# Fitting an antibody to a helical face of Fumarase D

The site on Fumarase D, a protein from Pseudomonadota, poses a problem of mixed chemistry. Its helices present aliphatic and aromatic side chains interspersed with charged ones, mostly acidic, and the N-terminal loop lies alongside. An antibody Fv has to cover the greasy surface without burying charges that have no partner. All structures and outcomes here are computed predictions, not laboratory measurements.

Target sequence: MKFSEQEIKPVWDEVARLIGDSVMQLRHRGEVLSVETLARHLTQRLAESHDIERRILIGAAINMLKDGK

Starting Fv: VH: QVQLQQSGPRLVRPSQTLSLTCAISGDSISRRFFAWSWIRQSPSRGLEWLGRTYYLSRWKNDYAVSVKSRITVNPDTSRNQFTLQLNSVTPEDTALYYCARGYLLRGFIIRGEIYYWGQGTLVTVSS VL: QSALTQPASVSGSPGQSITISCTGTSSDGVDYDSVNWYQQHPDKAPKVLLYEVSRRPSGVSSRFSGSKSGNTASLTISGLQAEDQADYHCSSDTDDSSVVFGGGTKLTVL

Modelled complex:
């Protein structure tokens, strides 16, 4: 399905916030910042999440980090 | 668990409007990332997707070219349901009609149950 | 008429593997990364088996697998069982925001 940039931008903004929050959490803990550590952190958040919209957004963030998509 | 319950008349006369309703329980029709579709099935045509309604940043509709001039799919957020209207029916519109929830975004990892179908409503169009 | 072509029928014996194809054309506007597969038993609504070519929802047996090559997606059922006897449908998204289905395949377990 094809969406305009105006339609999809709020979704990408939410994904960017999820990644940014994980960067800040890793930095607060003094952990190494990498694609792998970010994906691991987001995977832990995914396991803790029960809301389907949030799970979809976290999954999208993990995909972006690993595949760029 | 999400359930889709269909209702509507089973006999419609040619040239009239076919109207069906799909009531949703267990989740909200306004939840993002899902699309609410009507699909029909007949022996001669198999499964045919007719159209959908969905909310991402606003409500939108997509319709199959074959019915685009005659179809309307409307959400009803207050009743948590969506409807099919198909105008100017002919006997070729006789089919088993399903409502369904599908996934709106491609390429995202999907967790949990996301695809649901209603029980089906056989609609006959004849004099 | 279907934009996606499936064989009308296939058959196999218990324990065998079978494959059902879903083929379009090179300029059909179909997104072959979005192929879904559905199982439909008589008098029942379709049930999704696979989405996005090869992804299985929870609760679907690993005996069901999917792949694609060019304009053809394939559903493979390994270790065929009597309850696999059903109709199987493929679908995919198009570049004009529509959905198209294949013509369906009746699987007979001998």
């Amino acid at each position: 399905m094809k969406f305009s940039e105006q339609e999809i931008k709020p979704v990408w903004d939410e994904v960017a916030r999820l990644i940014g929050d994980s960067v800040m959490q890793l930095r607060h803990r003094g952990e190494v910042l990498s694609v792998e550590t970010l994906a691991r952190h987001l995977t832990q958040r995914l396991a803790e999440s029960h809301d389907i919209e949030r799970r979809i957004l976290i999954g999208a963030a993990i995909n972006m980090l690993k595949d760029g998509k | 668990q999400v359930q889709l319950q269909q209702s509507g008349p089973r006999l419609v006369r040619p040239s009239q409007t076919l109207s069906l309703t799909c009531a949703i329980s267990g989740d909200s029709i306004s939840r993002r990332f899902f699309a609410w579709s009507w699909i029909r099935q007949s022996p001669s045509r198999g499964l045919e997707w007719l159209g959908r309604t969905y909310y991402l940043s606003r409500w939108k509709n997509d319709y199959a070219v074959s019915v685009k001039s005659r179809i309307t799919v409307n959400p009803d957020t207050s009743r948590n349901q969506f409807t099919l209207q198909l105008n100017s029916v002919t006997p070729e519109d006789t089919a088993l009609y399903y409502c369904a929830r599908g996934y709106l975004l491609r390429g995202f990892i999907i967790r949990g149950e996301i695809y649901y179908w209603g029980q089906g409503t056989l609609v006959t169009v004849s004099s | 008429q279907s934009a996606l072509t499936q064989p009308a029928s296939v058959s196999g014996s218990p324990g065998q593997s079978i494959t059902i194809s879903c083929t379009g054309t090179s300029s059909d506007g179909v997104d072959y990364d979005s192929v879904n597969w559905y199982q439909q038993h008589p008098d029942k609504a379709p049930k999704v088996l696979l989405y996005e070519v090869s992804r299985r929802p929870s609760g679907v047996s690993s005996r069901f697998s999917g792949s694609k090559s060019g304009n053809t997606a394939s559903l493979t059922i390994s270790g065929l069982q009597a309850e696999d006897q059903a109709d199987y449908h493929c679908s995919s998204d198009t570049d004009d925001s529509s959905v198209v289905f294949g013509g369906g395949t009746k699987l007979t377990v001998l």

Antibody residues carry HC or LC for the heavy or light chain, and unprefixed residues belong to the target. Numbering runs sequentially along each chain, without an antibody scheme.

At the start, the heavy chain makes the steady contacts. CDR-H1 sits around Ile52 and Glu53, CDR-H2 faces Met1, Phe3 and Glu7, and CDR-H3 stretches from the target's N-terminus to Ala60 and Asn63.

## 1. HC R32H and HC F34W

The first mutant combines HC R32H with HC F34W and is expected to be a far weaker binder than the start. In CDR-H1, HC Arg32 forms salt bridges with Glu14 and Glu53, while HC Phe34 rests against Ile52. After the edits, the antibody cannot be placed reliably. Histidine is shorter and mostly neutral, so it probably cannot keep those bridges, though the larger tryptophan may also crowd the loop.

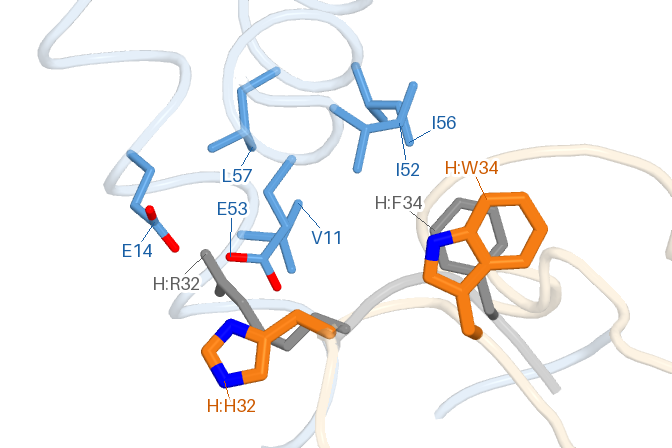
HC R32H and HC F34W overlaid on the earlier pose near Glu14, Ile52 and Glu53, with old side chains gray, new ones orange and target residues blue. Only one of the repeated predictions is pictured each time, with dashes for its possible hydrogen bonds; the description keeps to bonds found in a majority of the models.

## 2. HC R52L and HC R106I

With HC R52L and HC R106I, predicted binding is about the same, and the start remains the best design so far. In CDR-H2, HC Leu52 lies against Met1 as the arginine did, suggesting that this contact needs no charge. HC position 106, in CDR-H3, has no steady partner either way. Nearby, HC Tyr54 trades Met1 for a hydrogen bond to Glu7.

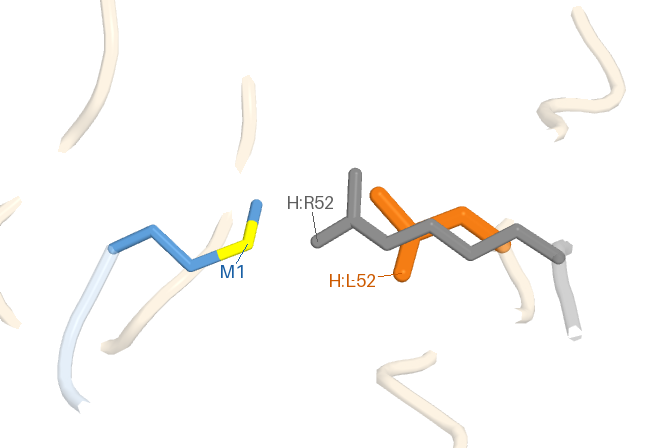
HC R52L beside Met1 of the target.

## 3. HC R32N and HC F33S

A much weaker binder is expected from HC R32N with HC F33S. The ring of HC Phe33 normally sits among Val11, Glu53, Ile56 and Leu57, spanning both helical segments. Serine cannot fill that space, and asparagine lacks the charge and reach of HC Arg32. Either loss could explain why the mutant has no dependable pose.

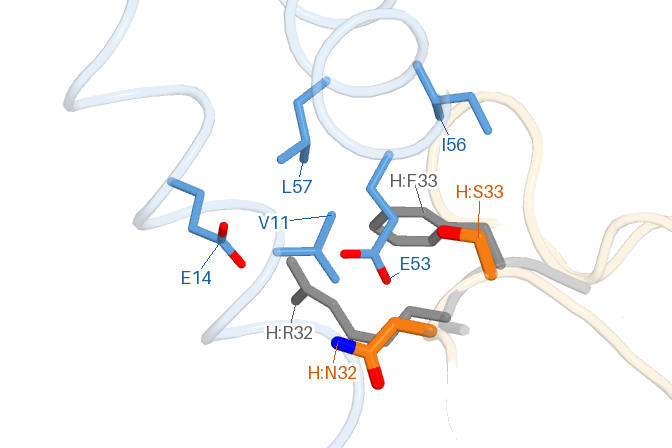
HC R32N and HC F33S overlaid on the earlier pose, with Val11, Glu14, Glu53, Ile56 and Leu57.

## 4. HC R52Y, HC R106Y and HC F108L

Together, HC R52Y, HC R106Y and HC F108L leave expected binding essentially unchanged and are not kept. Neither tyrosine finds a steady contact. In CDR-H3, HC Phe108 covers Val11, Ile56 and Ala60, whereas the smaller leucine retains only Ala60. The contacts do not explain why this thinner interface fares as well.

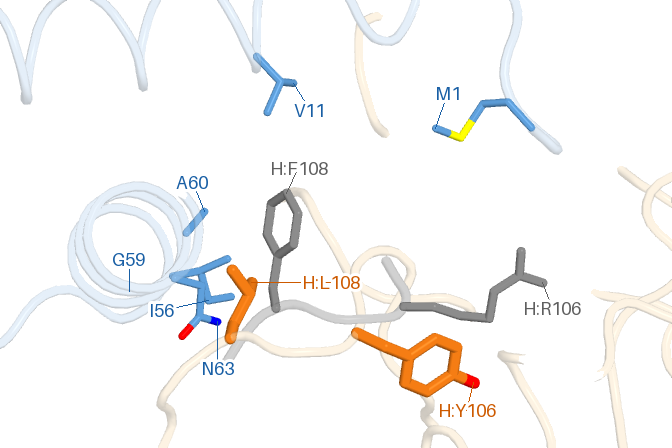
HC F108L and HC R106Y, with Val11, Ile56, Ala60 and Asn63.

## 5. HC R106K and LC S97Q

The mutant carrying HC R106K and LC S97Q is predicted to bind much like the start, which stays in place. The lysine preserves the charge at a position with no steady partner. In CDR-L3, glutamine only grazes Met1 and Lys2, as serine did.

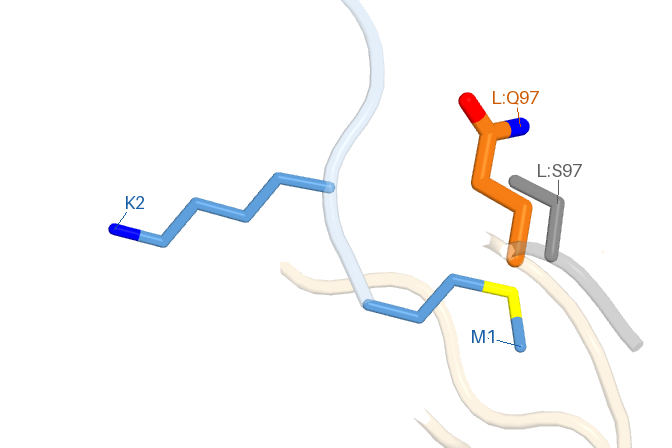
LC S97Q near Met1 and Lys2.

## 6. HC L105M and LC S97D

Pairing HC L105M with LC S97D is expected to give a stronger binder, and both edits carry forward. HC Leu105 in CDR-H3 contacts Phe3, and the longer, flexible methionine reaches Ile8 too. The pose shifts: HC Phe108 gains Ile8 and Val15, HC Arg31 forms a salt bridge with Glu53, and several contacts with Met1 disappear. LC Asp97 only brushes Met1 and Lys2, although its charge may suit the lysine. The two edits' contributions cannot be separated.

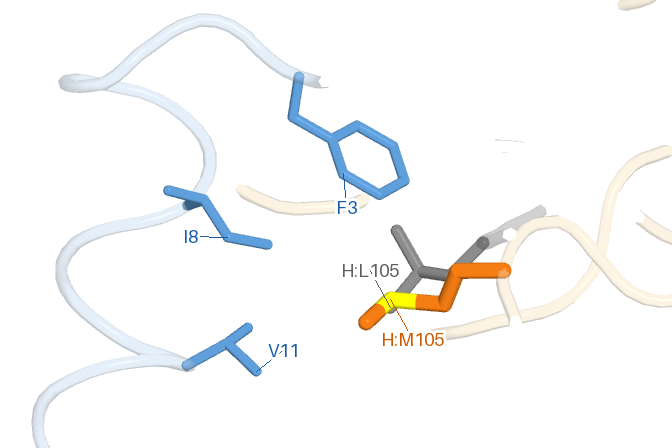
HC L105M with Phe3, Ile8 and Val11.

## 7. HC S57T and HC M105L

Adding HC S57T and the reversion HC M105L yields a weaker predicted binder than the best design so far. In CDR-H2, threonine skims Glu7 just as serine does. The restored leucine loses methionine's hold on Phe3 and Ile8, and as the pose shifts, HC Phe108 leaves Ile8 and Val11. Renewed Met1 contacts and a salt bridge from LC Arg55 to Asp67 apparently do not compensate.

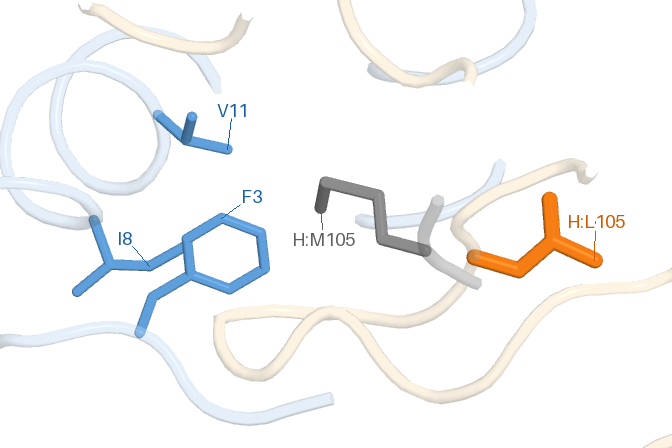
HC M105L beside Phe3, Ile8 and Val11.

## 8. HC R32P

On its own, HC R32P is expected to make a far weaker binder. HC Arg32 supplies salt bridges to Glu14 and Glu53 and a backbone hydrogen bond to Glu53, while the mutant has no trustworthy placement. This isolates the position as important. Proline both removes the charge and constrains the backbone, so either effect may contribute.

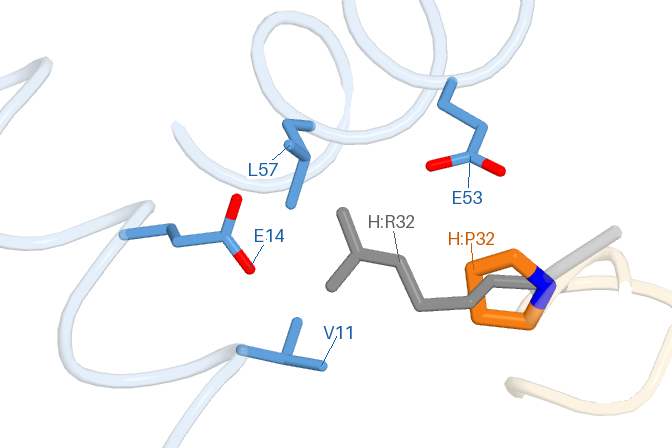
HC R32P overlaid on the earlier pose near Glu14 and Glu53.

## 9. HC F33P, LC D95T and LC S98R

Predicted binding falls sharply with HC F33P, LC D95T and LC S98R, and no reliable complex emerges. The original CDR-L3 residues hardly reach Met1, whereas HC Phe33 lies against both helical segments. Replacing that ring with proline is the likeliest cause, though the light-chain edits cannot be cleared.

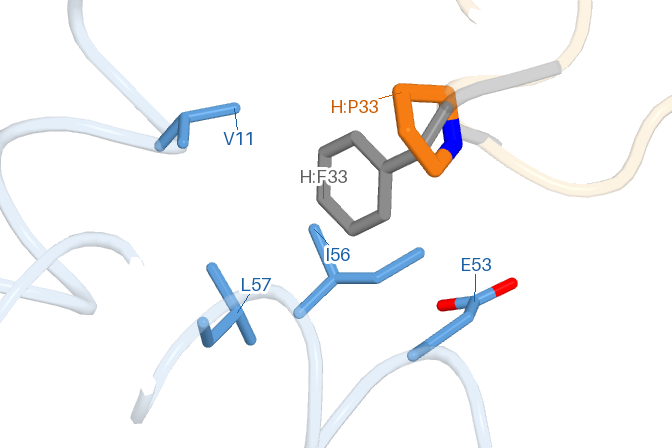
HC F33P overlaid on the earlier pose among Val11, Glu53, Ile56 and Leu57.

## 10. HC F33N, HC I109V and LC D95V

The combination of HC F33N, HC I109V and LC D95V is expected to be a much weaker binder. Beforehand, HC Ile109 leans on Lys69 and LC Asp95 grazes Met1; afterwards, the pose is too uncertain to read. Polar asparagine seems a poor match for the largely hydrophobic surroundings of HC Phe33. Every mutant lacking this ring has fared badly, although always with other edits present.

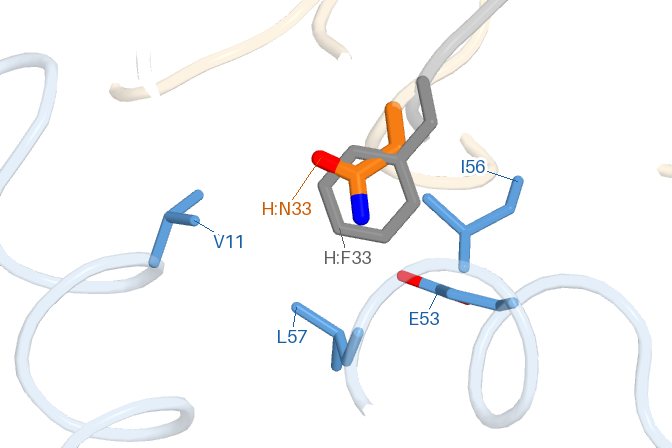
HC F33N with Val11, Glu53, Ile56 and Leu57.

## 11. HC S57T, HC M105L and HC I114G

With HC S57T, HC M105L and HC I114G, the mutant is expected to be a stronger binder and becomes the best design so far. HC Thr57 now settles against Glu7, and HC Leu105 holds both Phe3 and Ile8. In the shifted pose, HC Phe108 exchanges Ile8 and Met64 for Ile56 and Ala60, HC Ile110 gains Ile56, and HC Arg31 loses its bridge to Glu53.

The only difference from mutant 7 is HC I114G, so that edit turns a loss into a gain in this background. Yet neither residue at this CDR-H3 position contacts the target steadily. Glycine plausibly frees the loop to seat its hydrophobic side chains better.

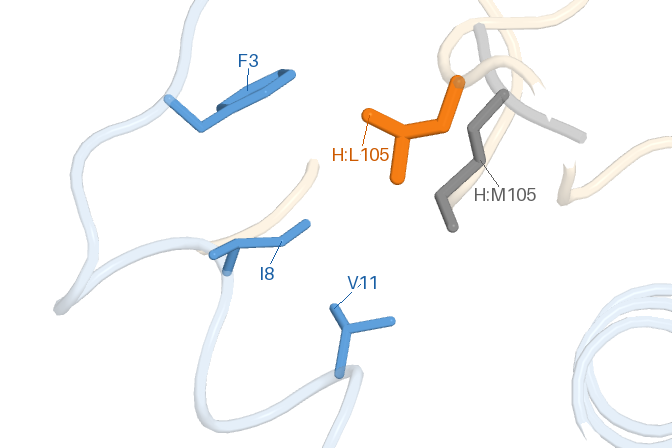
HC M105L shown with Phe3, Ile8 and Val11.

## 12. HC G107A

The single edit HC G107A weakens predicted binding. HC Gly107 lies just at the edge of Ala60 and Asn63, while alanine instead meets Trp12. An added hydrophobic contact is therefore no guarantee of improvement. Perhaps the methyl group restricts a backbone shape that CDR-H3 needs, but the contacts alone do not account for the loss.

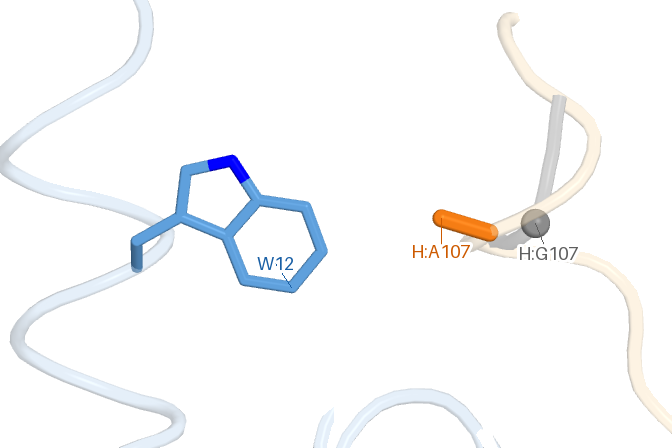
HC G107A next to Trp12.

## 13. HC L105W and LC D97K

A weaker binder is expected when HC L105W accompanies LC D97K. The tryptophan lies against Trp12, giving up leucine's contacts with Phe3 and Ile8, while HC Phe108 loses Trp12 and HC Tyr54 loses Phe3. The indole may be too bulky for a spot that accepts leucine or methionine. LC Lys97 gains a salt bridge to Glu7, but whether this charge reversal helps or hurts is unresolved.

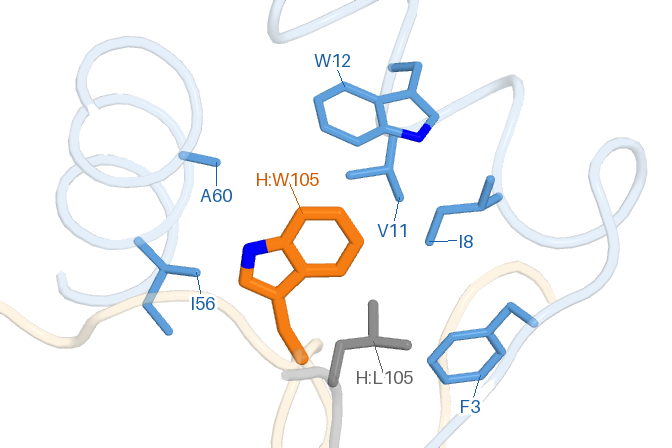
HC L105W with Phe3, Ile8 and Trp12.

## 14. HC R111E

Reversing a CDR-H3 charge with HC R111E is expected to produce a stronger binder, and the edit is kept. Neither side chain has a steady target contact here. Elsewhere, HC Lys60 gains packing against Glu7 and HC Arg31 loses its bridge to Asp51, which hardly explains the gain. In the starting design, however, HC Arg111 lies near the target's Arg55, so a better electrostatic match at a distance is a reasonable inference.

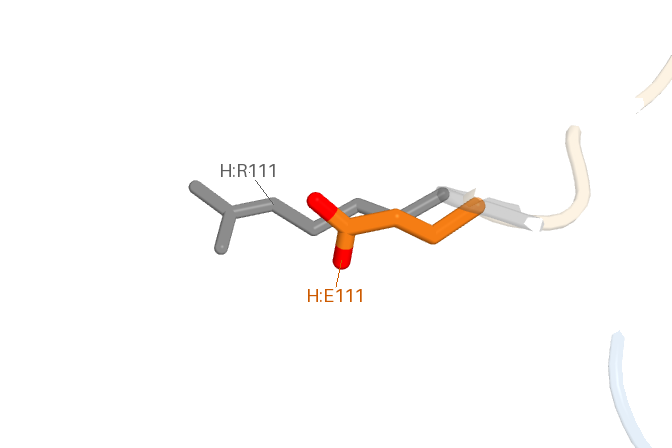
HC R111E, with no target residue close enough to draw.

## 15. HC T57S, LC P57A and LC D97E

The mutant with HC T57S, LC P57A and LC D97E is predicted to bind far more weakly than the best design so far. HC Thr57 by now rests on Pro10, whereas serine, lacking the methyl, only skims Gln6 and Glu7. LC position 57 in CDR-L2 has no steady contact either way, and LC Glu97 scarcely reaches Lys2. In CDR-H3, HC Phe108 loses Val15, and HC Ile110 loses Ile52 and Arg55. These modest substitutions seem to disturb packing elsewhere, though none can be singled out.

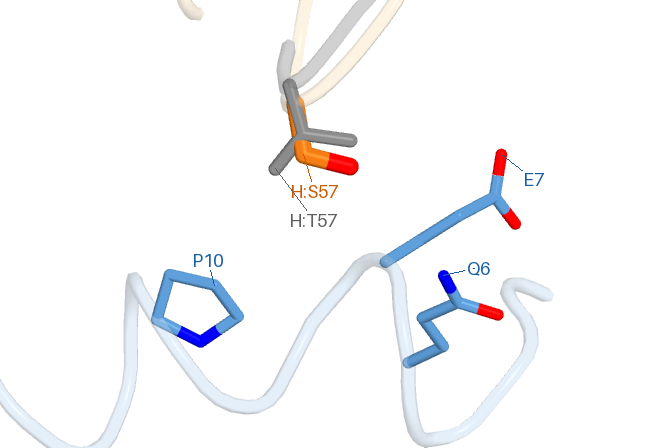
HC T57S near Gln6, Glu7 and Pro10.

## 16. HC R52W

Introducing HC R52W is expected to give a much weaker binder. HC Arg52 no longer has a steady target contact, and tryptophan merely brushes Lys2. However, HC Arg58 loses its salt bridge to Glu7 and HC Phe108 loses Val15, despite a new backbone hydrogen bond from HC Gly107 to Asn63. Leucine and tyrosine are tolerated in mutants 2 and 4, so the indole's bulk, or the changed pose, is a likelier explanation than lost charge alone.

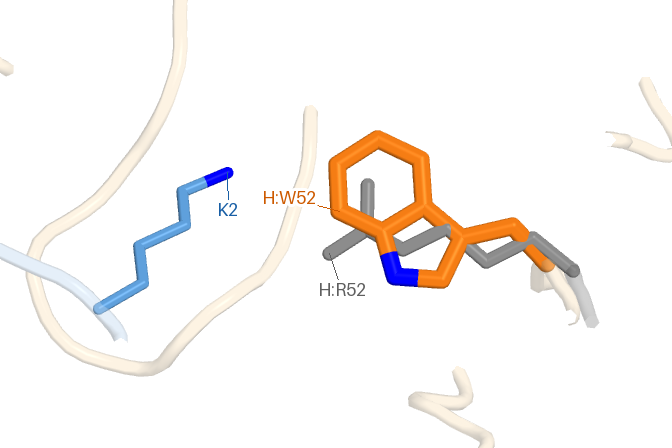
HC R52W near Lys2.

## What this target wants

The overall best is mutant 14, which differs from the start by HC S57T, HC R111E, HC I114G and LC S97D. It is expected to be a far stronger binder than the start, although its modelled interface is only moderately confident.

Final Fv: VH: QVQLQQSGPRLVRPSQTLSLTCAISGDSISRRFFAWSWIRQSPSRGLEWLGRTYYLTRWKNDYAVSVKSRITVNPDTSRNQFTLQLNSVTPEDTALYYCARGYLLRGFIIEGEGYYWGQGTLVTVSS VL: QSALTQPASVSGSPGQSITISCTGTSSDGVDYDSVNWYQQHPDKAPKVLLYEVSRRPSGVSSRFSGSKSGNTASLTISGLQAEDQADYHCSSDTDDDSVVFGGGTKLTVL

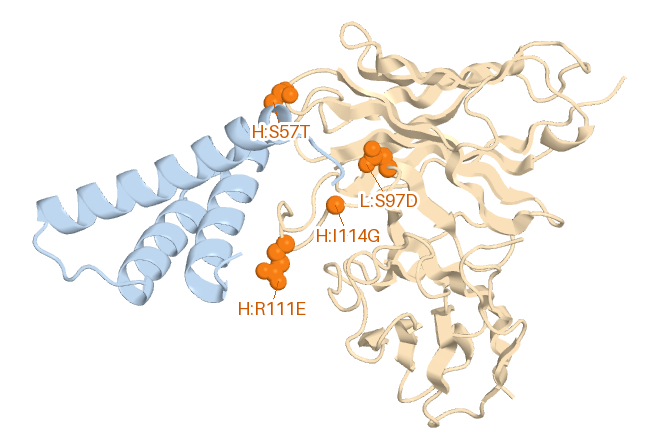
The final complex, with the target pale blue, the antibody pale orange and side chains that differ from the start as orange spheres.

The predictions favor a CDR-H1 anchor that answers both sides of the site's chemistry: a long cation at HC position 32 for Glu14 and Glu53, beside an aromatic ring at HC position 33 for Val11, Ile56 and Leu57. In CDR-H2, HC Arg58 and HC Lys60 pair with Glu7, while HC Thr57 meets Pro10.

CDR-H3 supplies much of the remaining hydrophobic cover. HC position 105 suits leucine or methionine, depending on the rest of the loop, against Phe3 and Ile8. HC Phe108 spans the helices, though leucine is tolerated there in an early mutant, and HC Ile110 covers Ile52, Arg55 and Ile56. Away from steady contact, the predictions favor glycine at HC positions 107 and 114, and glutamate over arginine at HC position 111.

They argue against proline or shorter polar residues in the CDR-H1 anchor, against tryptophan at HC position 52 and, less certainly, against tryptophan at HC positions 34 and 105.